Mutating a nanobody against an FeS cluster biogenesis protein

The target is an FeS cluster biogenesis domain-containing protein from Bacteroidota: MVTPIKITAKALEEIKNIMATKNIPVEYSLRIGVKGGGCGGVSYALGFDLTKEGDQGYEIEGLAVLIEKKHVMFLMGMQVDFHESNEAKGFVFTNPDLPKRHDNQ

The starting nanobody, numbered sequentially along its chain, is: QVQLVESGGGLVQAGGSLRLSCAASGVKAYLYIMAWFRRAPGKEREFVAAINWFDGSTYYTDSVKGRFTISRDHAKNTVSLQMNSLRPEDTAVYYCARLDFTSSGIRESWFDYWGQGTRVTVSA

In silico complex, binder last:
């Protein structure tokens, strides 16, 4: 199965740390999601969740990952990274190497 | 650094209403849930309501469903809890908290940032 999204080593390390230190239940999987899709583009989400109807399961870097089937096309070629600075921290979604969804000339 | 400041607590008669507000400042998260917890006298802190800051999805403990409404205001960077039809058992210190990932299940131990709390007293 072709995986739609990549997870950087830095993001993977942080995900595993959260799972261990916060005792995320073993039946939960990493959920990657999308909201929006109007003129302003899409917004991304990352969390831990149970399987629900409409999900597609993936194994990415040894993690069980859930993505709603309707969201997969918006995640194709995206990458989950982890950033930390004085002004913001957390998981970020990037797409440095694929055709842009939004292209201002 | 993250700071969460609650306001809007007070004394109200049973059947009345209060609106709590939580103002957030400091280091922003890219993805988070805001939640309200409460601690009644002599009891452990319990979950009340949560909102996914991003998609607006809401979650409520059963005892407050239909009476409490959590909402967010992106412009003010605030989360609010509208509490209607208040009962004496709603008497508690209410705490605002932030979790920097999403989940359909909420556990108190997952939240890293907490406000100081605001007291709500519901008289019979």
């Amino acid at each position: 199965m072709v995986t739609p999204i990549k997870i950087t080593a830095k993001a993977l390390e942080e995900i595993k740390n959260i799972m261990a230190t916060k005792n995320i239940p073993v039946e939960y999987s990493l959920r990657i999601g999308v909201k929006g899709g109007g003129c302003g583009g899409v917004s991304y989400a990352l969390g831990f969740d149970l399987t629900k109807e409409g999900d597609q399961g993936y194994e990415i870097e040894g993690l069980a990952v859930l993505i709603e089937k309707k969201h997969v096309m918006f995640l194709m070629g995206m990458q989950v990274d982890f950033h930390e600075s004085n002004e913001a921290k957390g998981f970020v979604f990037t797409n440095p190497d694929l055709p842009k969804r939004h292209d201002n000339q | 650094q993250v700071q969460l400041v609650e306001s809007g607590g007070g004394l109200v008669q049973a059947g009345g209403s209060l609106r709590l507000s939580c103002a957030a400042s400091g280091v922003k998260a890219y993805l988070y849930i805001m939640a309200w917890f409460r601690r009644a006298p002599g009891k452990e802190r319990e979950f009340v309501a949560a909102i996914n800051w991003f998609d607006g999805s809401t979650y409520y403990t059963d005892s407050v469903k239909g009476r409490f409404t959590i909402s967010r205001d992106h412009a003010k960077n605030t989360v609010s809890l509208q509490m209607n039809s208040l009962r004496p058992e709603d008497t508690a210190v209410y705490y605002c908290a932030r979790l920097d990932f999403t989940s359909s299940g909420i556990r108190e131990s997952w939240f890293d940032y907490w406000g100081q709390g605001t007291r709500v007293t519901v008289s019979a």

All structures and binding effects here are computed rather than measured, and may be mistaken.

Q: What does Lys28→Thr in the binder's CDR1 do?

A: Predicted binding is about the same, so Lys28 stays. Either residue hydrogen-bonds to target Glu87 and Lys89 backbone to backbone, which may explain the tolerance. Threonine's added contact with target Ala88 brings no evident benefit.

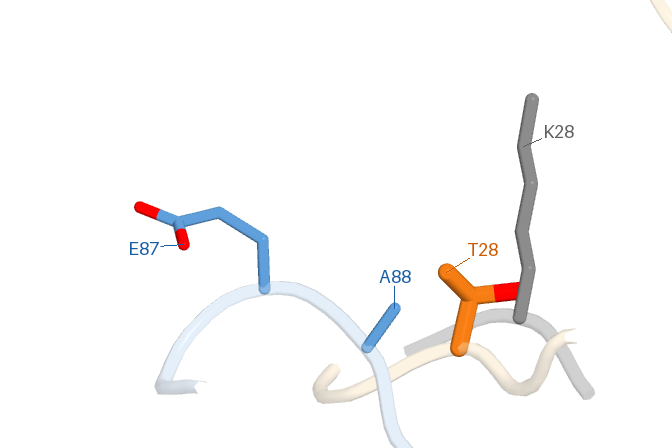
Lys28→Thr is shown with the old side chain gray, the new one orange, and target Glu87 and Ala88 blue. Each close-up shows one of several predicted models, with close polar atoms joined by dashes; only those that persist from model to model count as bonds in the text.

Q: How does Phe54→Asn in CDR2 fare?

A: It is predicted to strengthen binding and is kept. The ring lay against target Ser43 and Tyr44, whereas asparagine only grazes Ser43. Binder Leu31 meanwhile trades target Ala45 for Phe91 and Phe93, so the gain may come from better hydrophobic packing elsewhere.

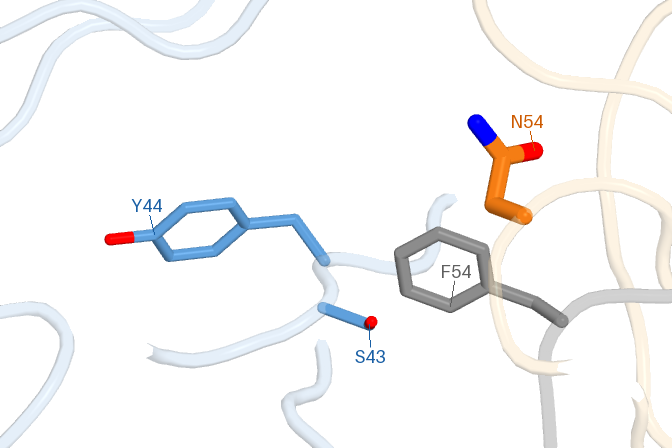
Phe54→Asn appears beside target Ser43 and Tyr44.

Q: What follows from Gly105→Asp in CDR3?

A: This step brings a predicted gain and is carried forward. Glycine only brushed target Phe48. Aspartate reaches target Tyr28, in a loop, and forms a hydrogen bond, plausibly helping because a carboxylate pairs well with a tyrosine hydroxyl.

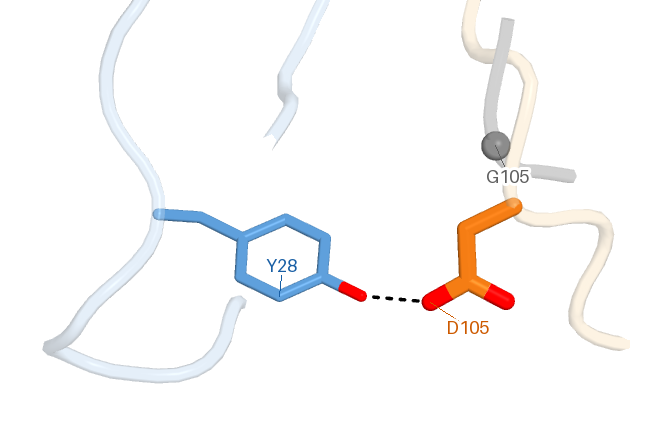
Gly105→Asp is drawn with target Tyr28.

Q: What happens when Tyr30→Phe in CDR1 accompanies Phe101→Trp in CDR3?

A: The pair outperforms the best design so far in silico, and both are kept. Phe30 retains tyrosine's packing against target His83, Ala88, Lys89, Gly90 and Val92. Trp101 keeps target Ile18 and Phe48 and exchanges Lys22 for Ile24. Its larger ring may suit this hydrophobic patch enough to offset hydrogen bonds lost around the interface, but neither mutation can be credited alone.

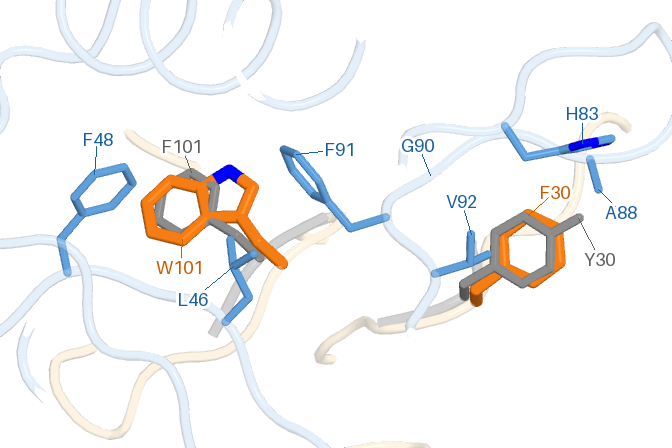
Tyr30→Phe and Phe101→Trp appear among target residues including Phe48, His83 and Val92.

Q: Does Ala29→Ser in CDR1 change anything?

A: The calculation is essentially indifferent, and Ala29 remains. Serine turns a marginal contact with target Lys89 into a hydrogen bond to its backbone, perhaps only repaying the cost of taking the hydroxyl out of water.

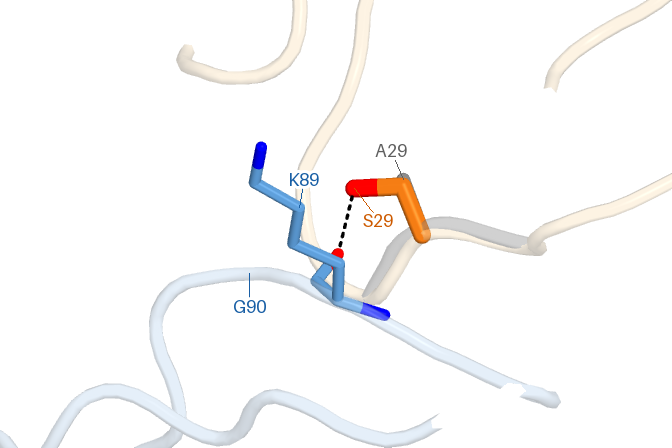
Ala29→Ser is shown near target Lys89 and Gly90.

Q: How do Phe30→Ile in CDR1 and Arg107→Gly in CDR3 fare together?

A: They are predicted to weaken binding and are dropped. Isoleucine loses the ring's contact with target Ala88, while glycine gives up arginine's packing against target Pro25 and hydrogen bond to target Tyr28. Either loss could be responsible.

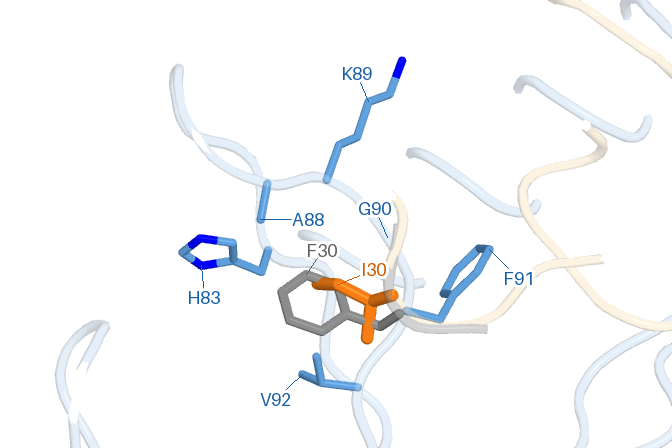
Phe30→Ile appears with target residues including His83, Ala88 and Val92.

Q: What about Leu31→Pro in CDR1 with Ser109→Asn in CDR3?

A: The predicted loss is large, and neither is kept. Leucine rested against target Phe91 and Phe93, but proline scarcely reaches Leu46 and Phe91. Asn109 gains a hydrogen bond to the backbone of target Lys22, so proline seems the likelier cause, though this step does not isolate it.

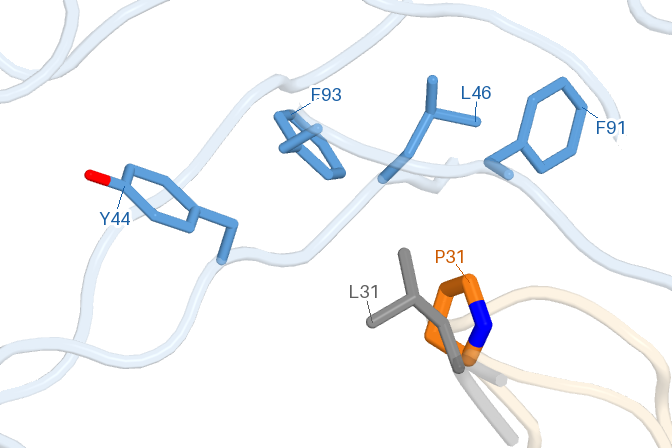
Leu31→Pro is drawn with target Tyr44, Leu46, Phe91 and Phe93.

Q: What comes of pairing Lys28→Gln in CDR1 with Trp110→Leu in CDR3?

A: This variant is predicted to bind much more weakly and is set aside. Gln28 preserves the backbone pairing. Leucine, however, loses tryptophan's hydrogen bond to the target Lys22 backbone and nearly all its packing against target Lys22, Ile24 and Tyr28. The missing indole probably matters more, although glutamine is not tested alone.

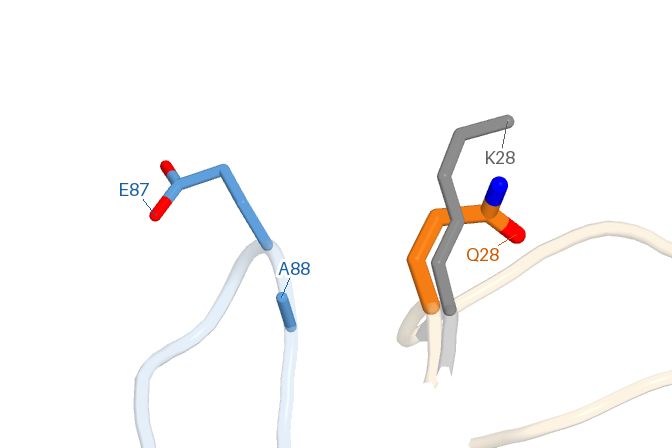
Lys28→Gln appears beside target Glu87 and Ala88.

Q: How does the binder respond to Lys28→Tyr?

A: It underperforms in silico, so lysine stays. The backbone bonds to target Glu87 and Lys89 persist, and tyrosine adds contact with target Ala88. The contacts do not explain the loss.

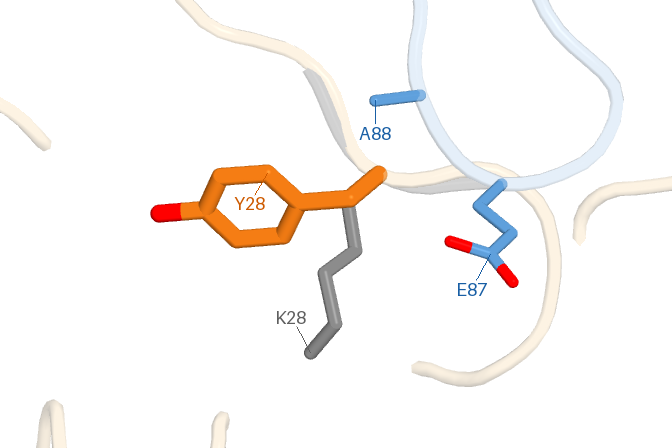
Binder Lys28→Tyr is shown with target Glu87 and Ala88.

Q: What does Lys28→Thr do in the current best design so far?

A: Again predicted binding hardly moves, and the mutation is not adopted. Threonine keeps the backbone bonds and touches target Ala88, as it did in the starting design.

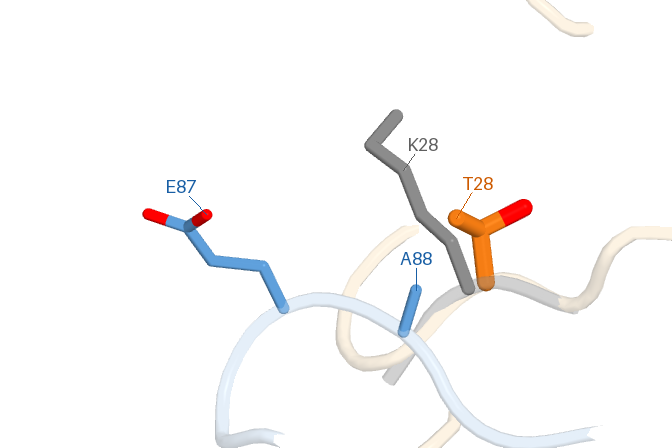
Lys28→Thr is drawn next to target Glu87 and Ala88.

Q: What is the effect of Asp112→Phe in CDR3?

A: The step is roughly neutral in silico, and Asp112 is retained. A salt bridge with target Lys22 gives way to packing against the same residue. Lysine offers both a charged tip and a hydrocarbon stem, so one interaction may replace the other.

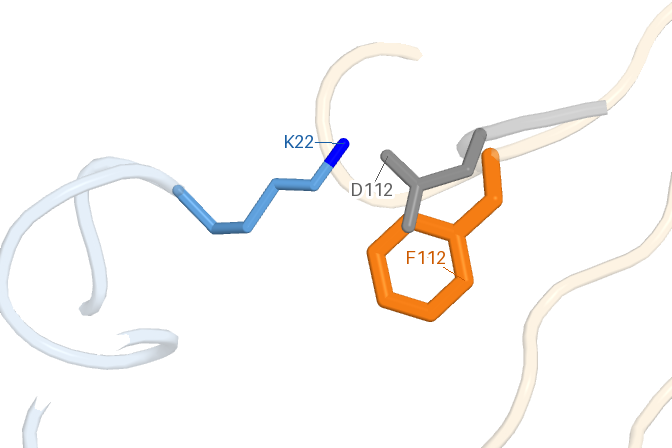
Asp112→Phe appears with target Lys22.

Q: How does Leu31→Asp in CDR1 fare?

A: It is strongly disfavored by the calculation and is discarded. Aspartate abandons target Phe91 and Phe93 and only skims Ala45. A charged group probably suits this aromatic surface poorly, and, as with proline, a large predicted loss accompanies the missing leucine packing.

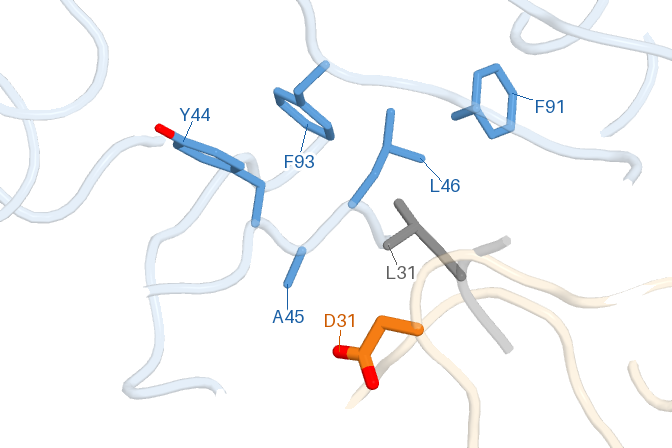
Leu31→Asp is shown among target residues including Ala45, Phe91 and Phe93.

Q: What does Phe30→Met in CDR1 do?

A: Binding is predicted to weaken, so Phe30 stays. Like isoleucine, methionine gains a backbone bond to target Lys89 but loses Ala88. Binder Leu31 also slips off target Phe91 and Phe93, suggesting that the rigid ring seats this loop better than a flexible chain.

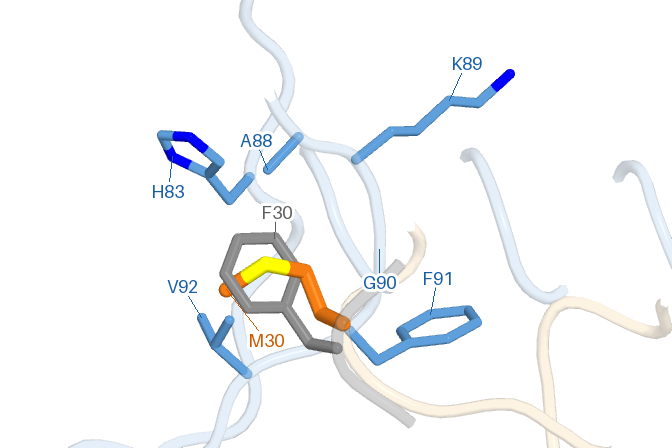
Phe30→Met is drawn with target residues including His83, Ala88 and Phe91.

Q: What happens with Trp101→Phe and Arg107→Leu, both in CDR3?

A: The result is a predicted loss, and both are dropped. Phenylalanine gives up target Ile24 while picking up Lys22 and Gly47. Leucine makes no lasting contact where arginine held target Pro25 and Tyr28. The two effects cannot be separated.

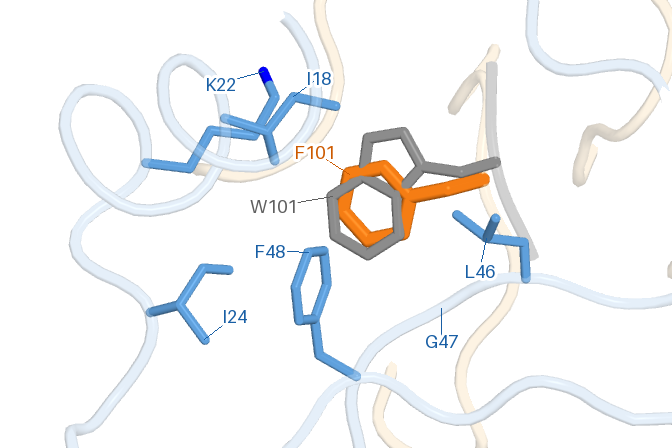
Trp101→Phe appears with target residues including Ile18, Ile24 and Phe48.

Q: How does Lys28→Thr in CDR1 combine with Thr102→Val in CDR3?

A: The combination underperforms in silico and is not kept. Valine retains the backbone pairing with target Leu46 and touches Ala45, but lacks the hydroxyl that threonine bonds to the Leu46 backbone. Since Lys28→Thr alone is about neutral, that missing hydroxyl is the likely cause.

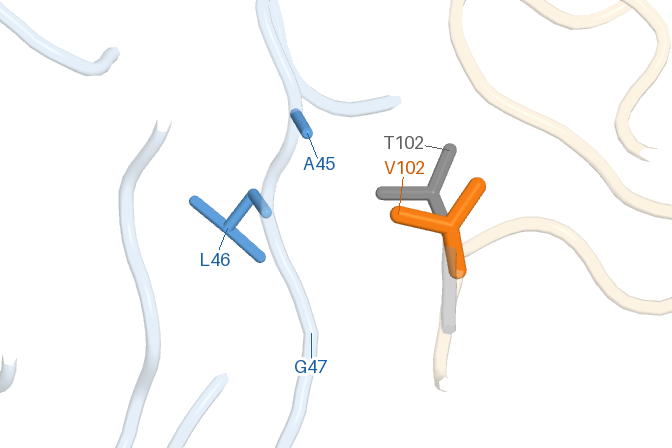
Thr102→Val is shown beside target Ala45, Leu46 and Gly47.

Q: What do Asp55→Asn in CDR2 and Asp105→Gln in CDR3 do together?

A: The calculation disfavors them, so both aspartates remain. Asn55 still lies against target Lys35, while Gln105 touches target Tyr28 without the hydrogen bond. Losing that bond, or the negative charge near Lys35, could account for the result.

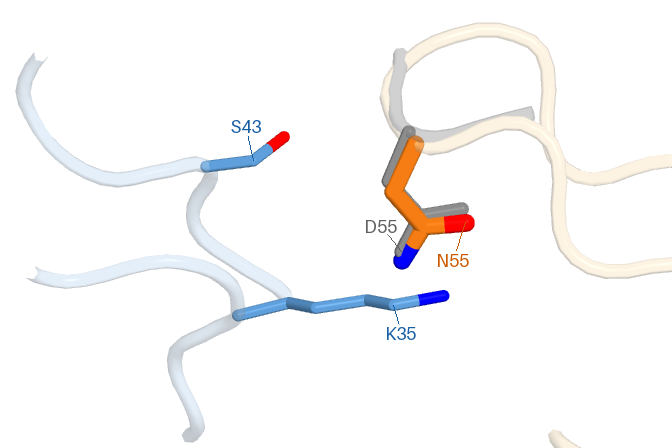
Asp55→Asn is drawn with target Lys35 and Ser43.

Q: What is the effect of Lys28→Phe in CDR1?

A: The variant is predicted to bind more weakly and is set aside. Like tyrosine, phenylalanine keeps the backbone bonds and adds target Ala88. Aromatic rings seem unwelcome here, for reasons the contacts do not reveal.

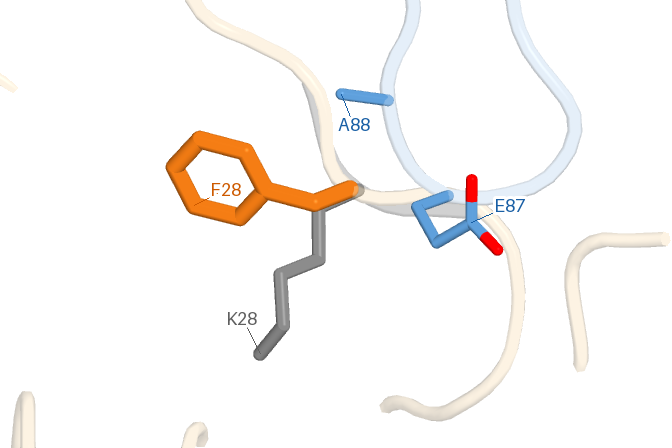
Lys28→Phe appears near target Glu87 and Ala88.

The best design overall carries Tyr30→Phe, Phe54→Asn, Phe101→Trp and Gly105→Asp, and is predicted to bind far more tightly than the start: QVQLVESGGGLVQAGGSLRLSCAASGVKAFLYIMAWFRRAPGKEREFVAAINWNDGSTYYTDSVKGRFTISRDHAKNTVSLQMNSLRPEDTAVYYCARLDWTSSDIRESWFDYWGQGTRVTVSA

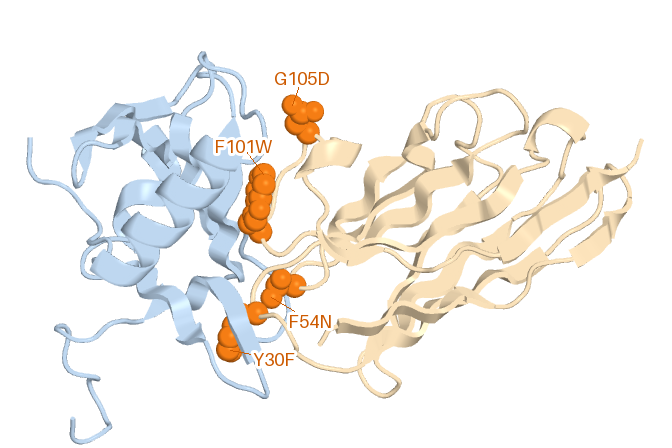
The final complex shows the target pale blue and the binder pale orange, with side chains that differ from the start as orange spheres.

Against this target, the predictions favor hydrophobic packing from two binder loops. In CDR1, they favor an aromatic ring at 30, against target His83, Ala88 and Val92, and leucine at 31, against target Phe91 and Phe93. In CDR3, they favor tryptophans at 101 and 110 around target Ile24, although that evidence comes from paired mutations.

The favored polar residues on the binder are Thr102, bonding to the target Leu46 backbone, Asp105 and possibly Arg107, bonding to target Tyr28, and asparagine rather than phenylalanine at 54. Binder positions 29 and 112 tolerate the alternatives tried, and position 28, which bonds through its backbone, accepts lysine or threonine. The calculations argue against aromatic rings at 28, proline or aspartate at 31, non-aromatic replacements at 30 or 110, and removing the hydroxyl at 102.